Scientist: The binder covers a patch of helices and neighbouring loops on a bacterial GCN5-like N-acetyltransferase, a surface that mixes aromatic and aliphatic side chains with charged ones.

The target's sequence is: MGVLLKNIDKTNWTKCIFLTTDPDNNHYLLEKFVASNAVSIAQSKIERGWITKAIYDGDTIVGFAMYGYSEEKDFFEICRLMIDHKFQRQGFGKKALSLIIEEMSKNKQCSEIYISFEPENYSAKKLYEEFGFENTGKILDDEMLYCLKI

The starting design, a minibinder of 91 residues, is: SSLYDILQPKFKDLFDNMSDDEEEQYQQVRKLLKEAGVPDEDIDEYEDVIRLYLDEIYAEKSPKKKKALIDHFIIVLIVFVLIVLEGNANQ

This is the structural model for those sequences.
Amino acid sequence: MGVLLKNIDKTNWTKCIFLTTDPDNNHYLLEKFVASNAVSIAQSKIERGWITKAIYDGDTIVGFAMYGYSEEKDFFEICRLMIDHKFQRQGFGKKALSLIIEEMSKNKQCSEIYISFEPENYSAKKLYEEFGFENTGKILDDEMLYCLKI
Amino acid sequence: SSLYDILQPKFKDLFDNMSDDEEEQYQQVRKLLKEAGVPDEDIDEYEDVIRLYLDEIYAEKSPKKKKALIDHFIIVLIVFVLIVLEGNANQ
Repeated sequence: MGVLLKNIDKTNWTKCIFLTTDPDNNHYLLEKFVASNAVSIAQSKIERGWITKAIYDGDTIVGFAMYGYSEEKDFFEICRLMIDHKFQRQGFGKKALSLIIEEMSKNKQCSEIYISFEPENYSAKKLYEEFGFENTGKILDDEMLYCLKI
Repeated sequence: SSLYDILQPKFKDLFDNMSDDEEEQYQQVRKLLKEAGVPDEDIDEYEDVIRLYLDEIYAEKSPKKKKALIDHFIIVLIVFVLIVLEGNANQ
């Protein structure tokens, strides 16, 4: 079974919200406000241009992504891509990123895709460079801004 | 002007005026969800999740952590409303 991007609806939204990269206290504890999938879903319902997807391996939800056109920043970006801690280091992030770039590339208005990450996130840096993302030299909100030209 | 901007103050006011009684807490959340347009059957499906959040919020002793839990739960409740209303509009 391949990796699929699925829309978020009444059947899976709570599963999306409970995905976490933090294994320690993820039973009944809430994610921090800024990094929450719930915040991303809410933002996508307020601002036009955002796409939210659940990442599936067959029938199993393994992650969440948000991407599209940022009206605030005036460019296309992948602003959230996370894999639940139980499914990390199995290639799901790489497969999901490939599908997202393919989907965004179908939009003829999208000639560049931006992504940002903390400077210390070496695994993210390595992953994005493998896809051809290049350092822009800009910092946004203490994160390195990278760009993929399509 | 968004539905989020309309709902957020209503849910904040709910938590500012929340009862000390556990059952009344749930009924207060349920009432606002119904007023926002969520059908009873959809609320019933997530009753255990709602009660779990309320229990965790009101068991928390740290004022900072309690506020963070409330703020996050307000977002979760608004997402619930938005998902349900979007689903109903697409039928």

How do they fit together?

Colleague: The binder's fourth helix lies across target residues including Lys10, Trp13, Ala42 and Lys45. Its third helix runs past the target's Lys10, Thr14, Phe18 and Leu29, and its first reaches target Ala42 and Ile46. All structures and binding changes here are computed, not measured. Each mutant is compared with the incumbent, the best design so far.

Scientist: Could Leu82→Tyr, in the binder's fourth helix, weaken the interaction?

Colleague: Unlikely; it is predicted to strengthen it greatly, and this mutant becomes the incumbent. Both side chains rest against target Lys45, but a broad aromatic ring may cover the lysine's long carbon chain better and interact favorably with its charge. Elsewhere, binder Ala68 meets target Phe33, while binder Val84 leaves target Lys10.

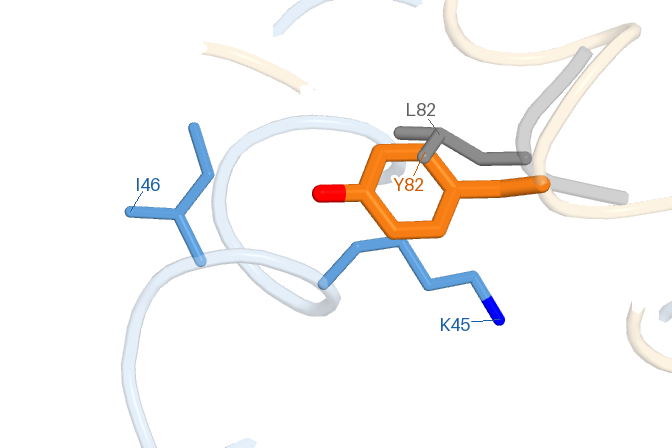
Leu82→Tyr is shown with the old side chain in gray, the new one in orange, and target Lys45 and Ile46 in blue. In every panel, a dashed line is a polar contact in that particular model; the text follows the consensus of the predictions, so the two can differ.

Scientist: Any binding penalty from Ile83→Val, next door on the binder?

Colleague: Yes, a predicted penalty, so Ile83 stays. Isoleucine touches the target's Asp9, Lys10 and Trp13, whereas valine, a carbon smaller, no longer reaches Asp9. Both are branched and hydrophobic, which suggests that the extra reach is what matters.

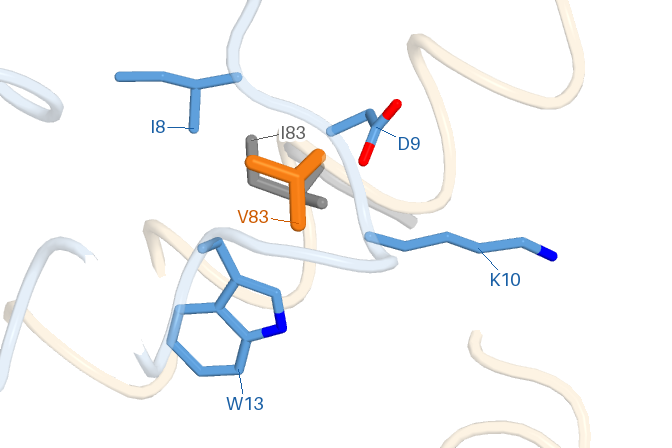
Ile83→Val is shown with target Ile8, Asp9, Lys10 and Trp13.

Scientist: What happens to binding when the binder carries Val76→Tyr in the same helix?

Colleague: Predicted binding deteriorates sharply, and the incumbent stands. Valine sits against target Trp13. Tyrosine keeps that contact, extends to target Thr14 and Ile17, and forms a hydrogen bond with Thr14. However, binder Tyr53 loses target Leu29, and binder Ala68 loses target Phe33. The ring may be too bulky here, making local contacts at the expense of the wider fit.

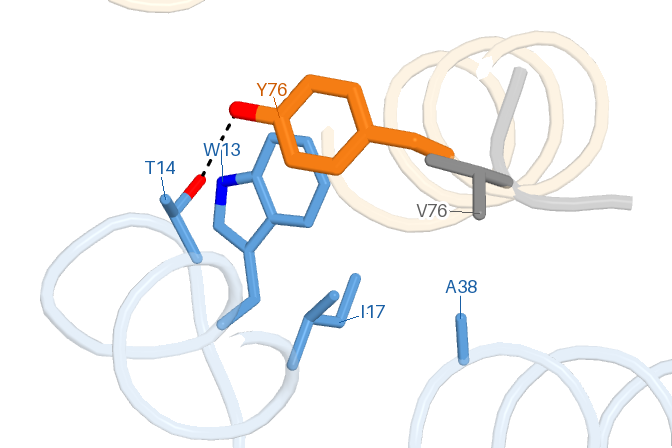
Val76→Tyr is shown with target Trp13, Thr14, Ile17 and Ala38.

Scientist: Could Tyr53→Trp, in the binder's third helix, weaken the interaction?

Colleague: Unlikely; it is expected to stay similar, so Tyr53 is kept. Tyrosine lies against target Phe18 and Leu29, and tryptophan retains only Phe18. Binder His72 gains a hydrogen bond to target Ser36, while binder Ala68 parts from target Phe33. Either ring seems able to partner Phe18, and the other shifts may cancel out.

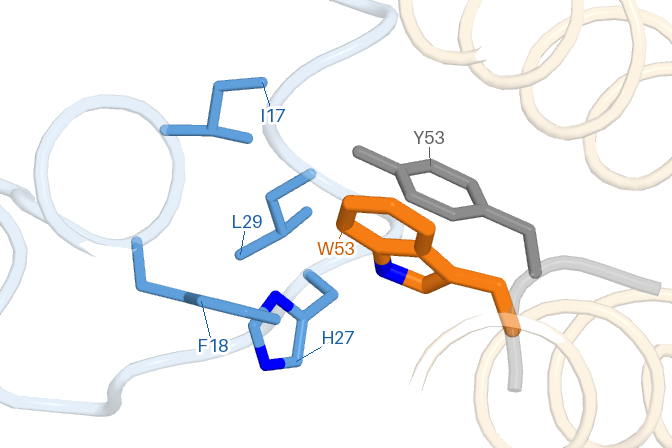
Tyr53→Trp is shown with target Ile17, Phe18, His27 and Leu29.

Scientist: Any penalty from Glu86→His, toward the end of the binder's fourth helix?

Colleague: Yes, a large one is predicted, and Glu86 stays. Glutamate lies along target Lys45 and forms a salt bridge with it. Histidine has no negative charge to offer and makes no lasting contact with the target. Binder Tyr53 and Val79 also lose target Leu29 and Trp13, respectively.

There are gains: binder His72 hydrogen-bonds to target Ser36, binder Asn88 touches target Asp9, and the backbones of binder Ala89 and target Ile8 share a hydrogen bond. Apparently these cannot make up for the lost charge pair and packing.

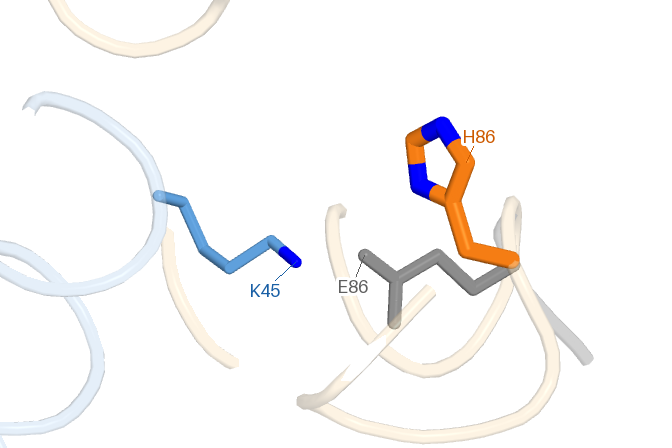
Glu86→His is shown with target Lys45.

Scientist: What happens when the binder's first helix carries Tyr4→Phe?

Colleague: Computed binding stays about level, and the incumbent keeps Tyr4. Tyrosine touches target Ile46, and phenylalanine touches both that residue and target Ala42. The replacement removes only a hydroxyl, so the ring is probably enough for this nonpolar spot.

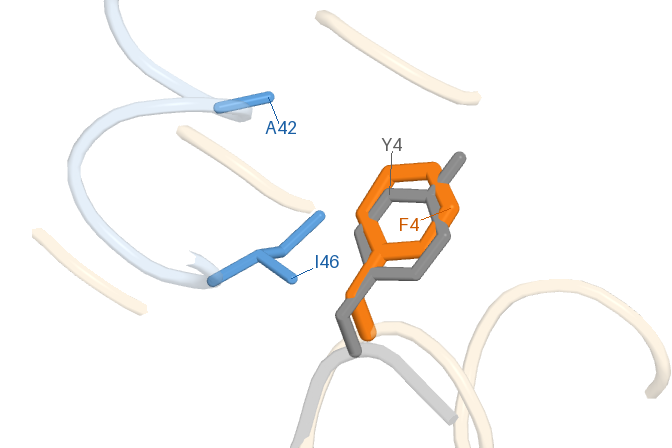
Tyr4→Phe is shown with target Ala42 and Ile46.

Scientist: Could Phe80→Met, in the binder's fourth helix, weaken the interaction?

Colleague: Unlikely; the prediction is stronger binding. This mutant becomes the incumbent, carrying Met80 along with Tyr82. Phenylalanine and methionine both contact target Trp13, but with methionine, binder Val49 reaches target Thr14, binder Leu52 reaches target Phe18, and binder Val84 regains target Lys10. A flexible side chain may mould to the tryptophan better than a rigid ring, letting the surrounding helices settle.

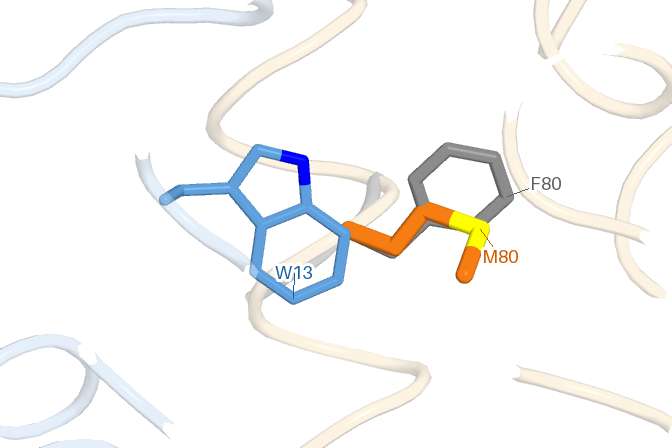
Phe80→Met is shown with target Trp13.

Scientist: Any binding penalty from Val84→Ala, a turn further along that helix?

Colleague: Yes, the modelled penalty is heavy, so Val84 remains. Valine leans on target Lys10, while alanine has no stable contact with the target. Binder Tyr46 also loses its hydrogen bond to the backbone of that lysine, and binder Val49 and Ile75 lose target Thr14 and Ala38, respectively. Valine's bulk may help seat both the third and fourth helices.

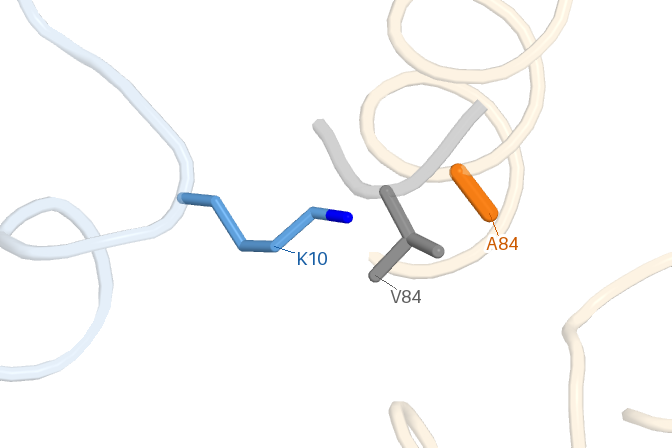
Val84→Ala is shown with target Lys10.

Scientist: What happens to binding with Glu56→Leu in the binder's third helix?

Colleague: It is predicted to stay level, and the replacement is not carried forward. Glutamate touches target Leu29. Leucine might seem a natural partner for that hydrophobic loop residue, yet it makes no consistent contact with the target. The original contact probably contributes little.

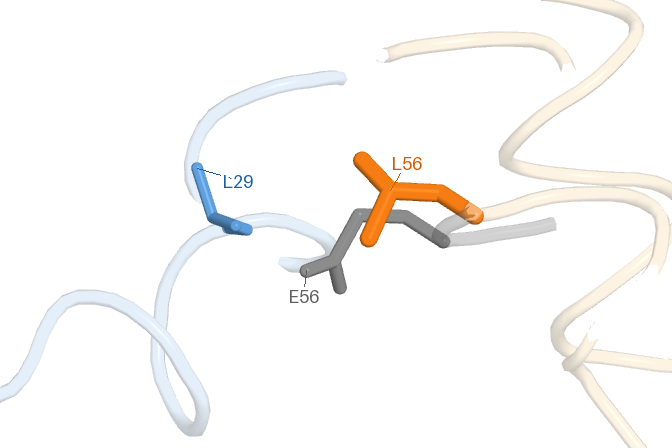
Glu56→Leu is shown with target Leu29.

Scientist: Could Leu52→Pro, in the same helix, weaken the interaction?

Colleague: Unlikely, going by the prediction; it should stay similar, and Leu52 is kept. Leucine rests on target Phe18, and proline gives that up without finding another partner. Proline also lacks a backbone amide hydrogen and usually strains a helix. The contacts don't explain why it is tolerated.

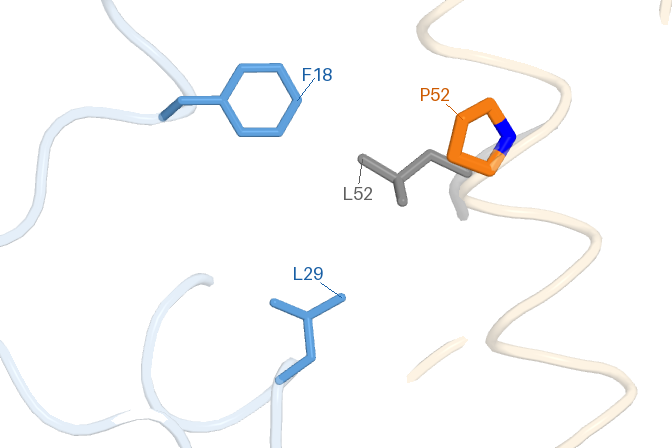
Leu52→Pro is shown with target Phe18 and Leu29.

Scientist: Any penalty from Glu56→Asp in the binder?

Colleague: None is predicted, and no bonus either, so the incumbent stands. Aspartate keeps the charge but is shorter, and the contact with target Leu29 disappears. Meanwhile binder Lys65 comes against target Tyr28. As with leucine at position 56, letting go of Leu29 appears to cost little.

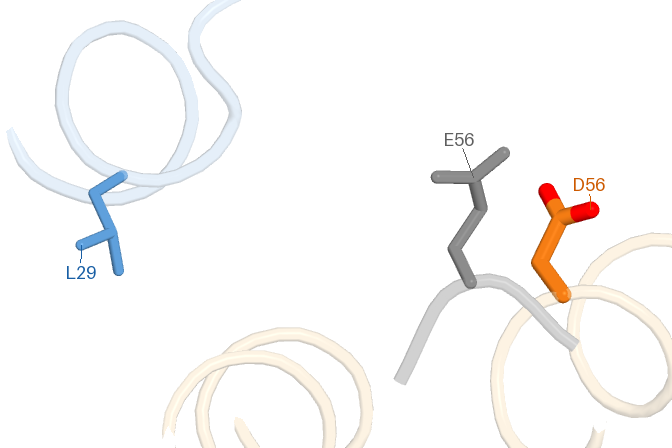
Glu56→Asp is shown with target Leu29.

Scientist: What happens when the binder carries Asp13→Glu in its first helix?

Colleague: Binding is expected to stay level, and the binder keeps Asp13. Neither side chain has a persistent contact with the target. Lengthening an acidic residue away from the interface presumably changes little that the target encounters.

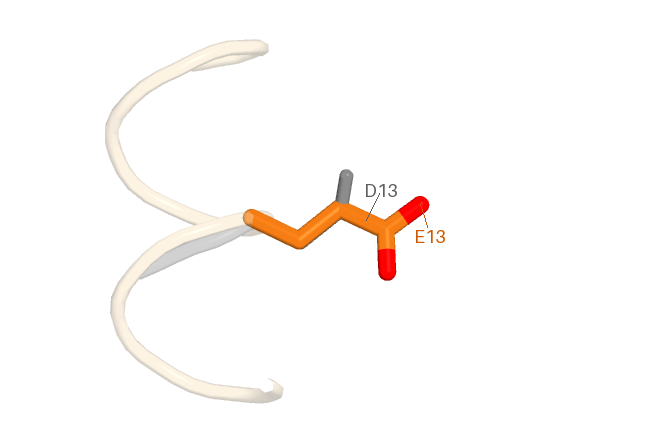
Asp13→Glu is shown on the binder, with no target residue close enough to be drawn.

Scientist: Could Lys65→Phe, in the binder's fourth helix, weaken the interaction?

Colleague: Unlikely; modelled binding is much the same, so Lys65 stays. Neither the incumbent's lysine nor the new phenylalanine settles against the target. Added hydrophobic surface generally helps when it is buried, and this ring seems to find nothing to cover.

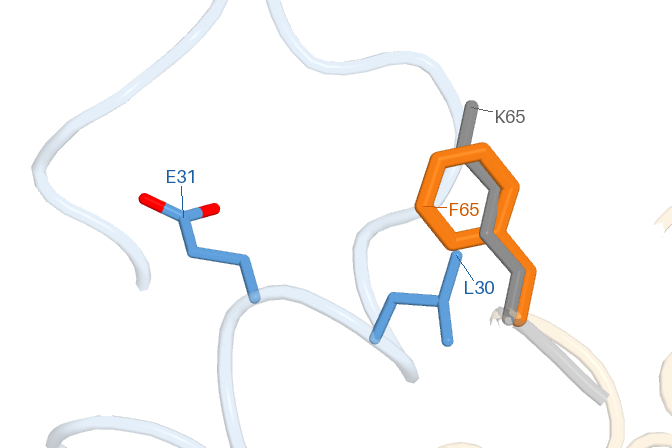
Lys65→Phe is shown with target Leu30 and Glu31.

Scientist: Any binding penalty from Leu52→Phe, in the binder's third helix?

Colleague: Neither a penalty nor a bonus is predicted, and the incumbent is unchanged. Both side chains contact target Phe18, and pairing aromatic rings brings no evident advantage. Together with the proline mutant, this suggests that the interface depends little on binder position 52.

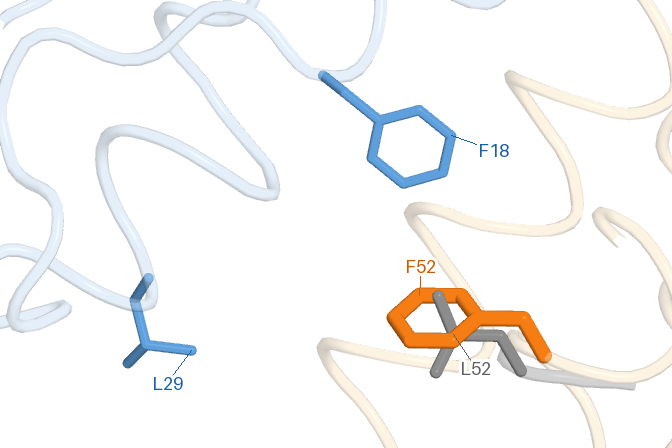
Leu52→Phe is shown with target Phe18 and Leu29.

Scientist: What happens when the binder's fourth helix carries Tyr82→Asp?

Colleague: Predicted binding deteriorates badly, so Tyr82 stays. Aspartate touches target Lys45, as tyrosine does, and even adds a salt bridge, but binder Glu86 loses its packing against that lysine. With tyrosine well ahead of both leucine and aspartate, a broad ring seems more useful here than a charge. Aspartate may also repel the nearby Glu86, and its bound water is costly to remove.

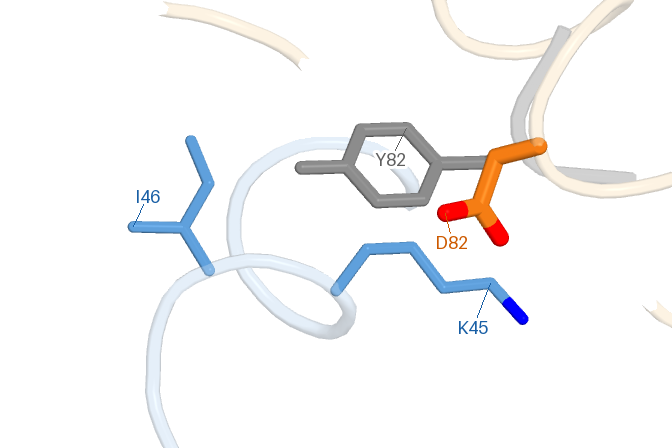
Tyr82→Asp is shown with target Lys45 and Ile46.

Scientist: Could Lys65→Tyr in the binder weaken the interaction?

Colleague: Unlikely; it is expected to stay similar, and the replacement is not kept. Tyrosine reaches target Leu29, where the incumbent's lysine has no regular partner. Since it fares like phenylalanine, which makes no such contact, touching this loop probably adds little.

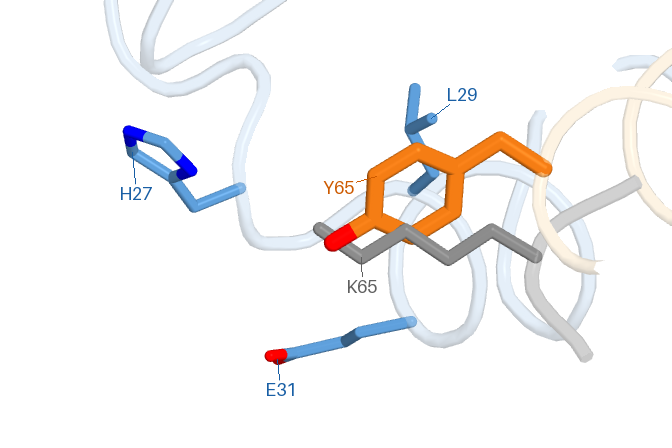
Lys65→Tyr is shown with target His27, Leu29 and Glu31.

Scientist: Which design ranks best overall?

Colleague: The one combining Leu82→Tyr and Phe80→Met. It is predicted to bind far better than the starting design, and its interface is modelled with confidence.

Its sequence is: SSLYDILQPKFKDLFDNMSDDEEEQYQQVRKLLKEAGVPDEDIDEYEDVIRLYLDEIYAEKSPKKKKALIDHFIIVLIVMVYIVLEGNANQ

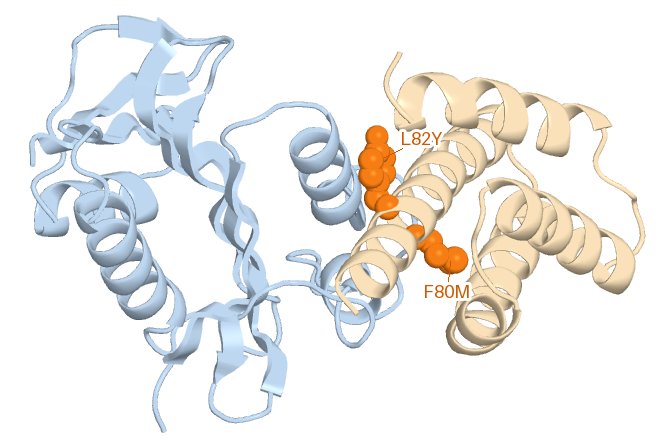
The whole final complex is shown with the target in pale blue, the binder in pale orange, and binder Met80 and Tyr82 as orange spheres.

Scientist: So what does this target want from a binder?

Colleague: The predictions favor a closely fitted fourth helix. Around target Trp13 and Lys10, that means hydrophobic binder side chains of the right size: compact Val76, flexible Met80, and Ile83 and Val84 with their full reach. At target Lys45, they favor an aromatic ring from binder Tyr82 beside a negative charge from binder Glu86.

Other binder residues support this face, though no mutant tests them. Asp42 forms a salt bridge with target Lys10, Tyr46 hydrogen-bonds to the target's Trp13 and Lys10 backbone, and Ile75 and Val79 cover the target helix around Ala38 and Ala42. Binder positions 4, 13, 52, 53, 56 and 65 accept the replacements tried without benefit.

In the binder, the predictions argue against a bulky ring at 76, smaller side chains at 83 or 84, an acid in place of the ring at 82, and giving up the salt bridge at 86. They favor fit around the target's Trp13, Lys10 and Lys45 over simply adding contacts.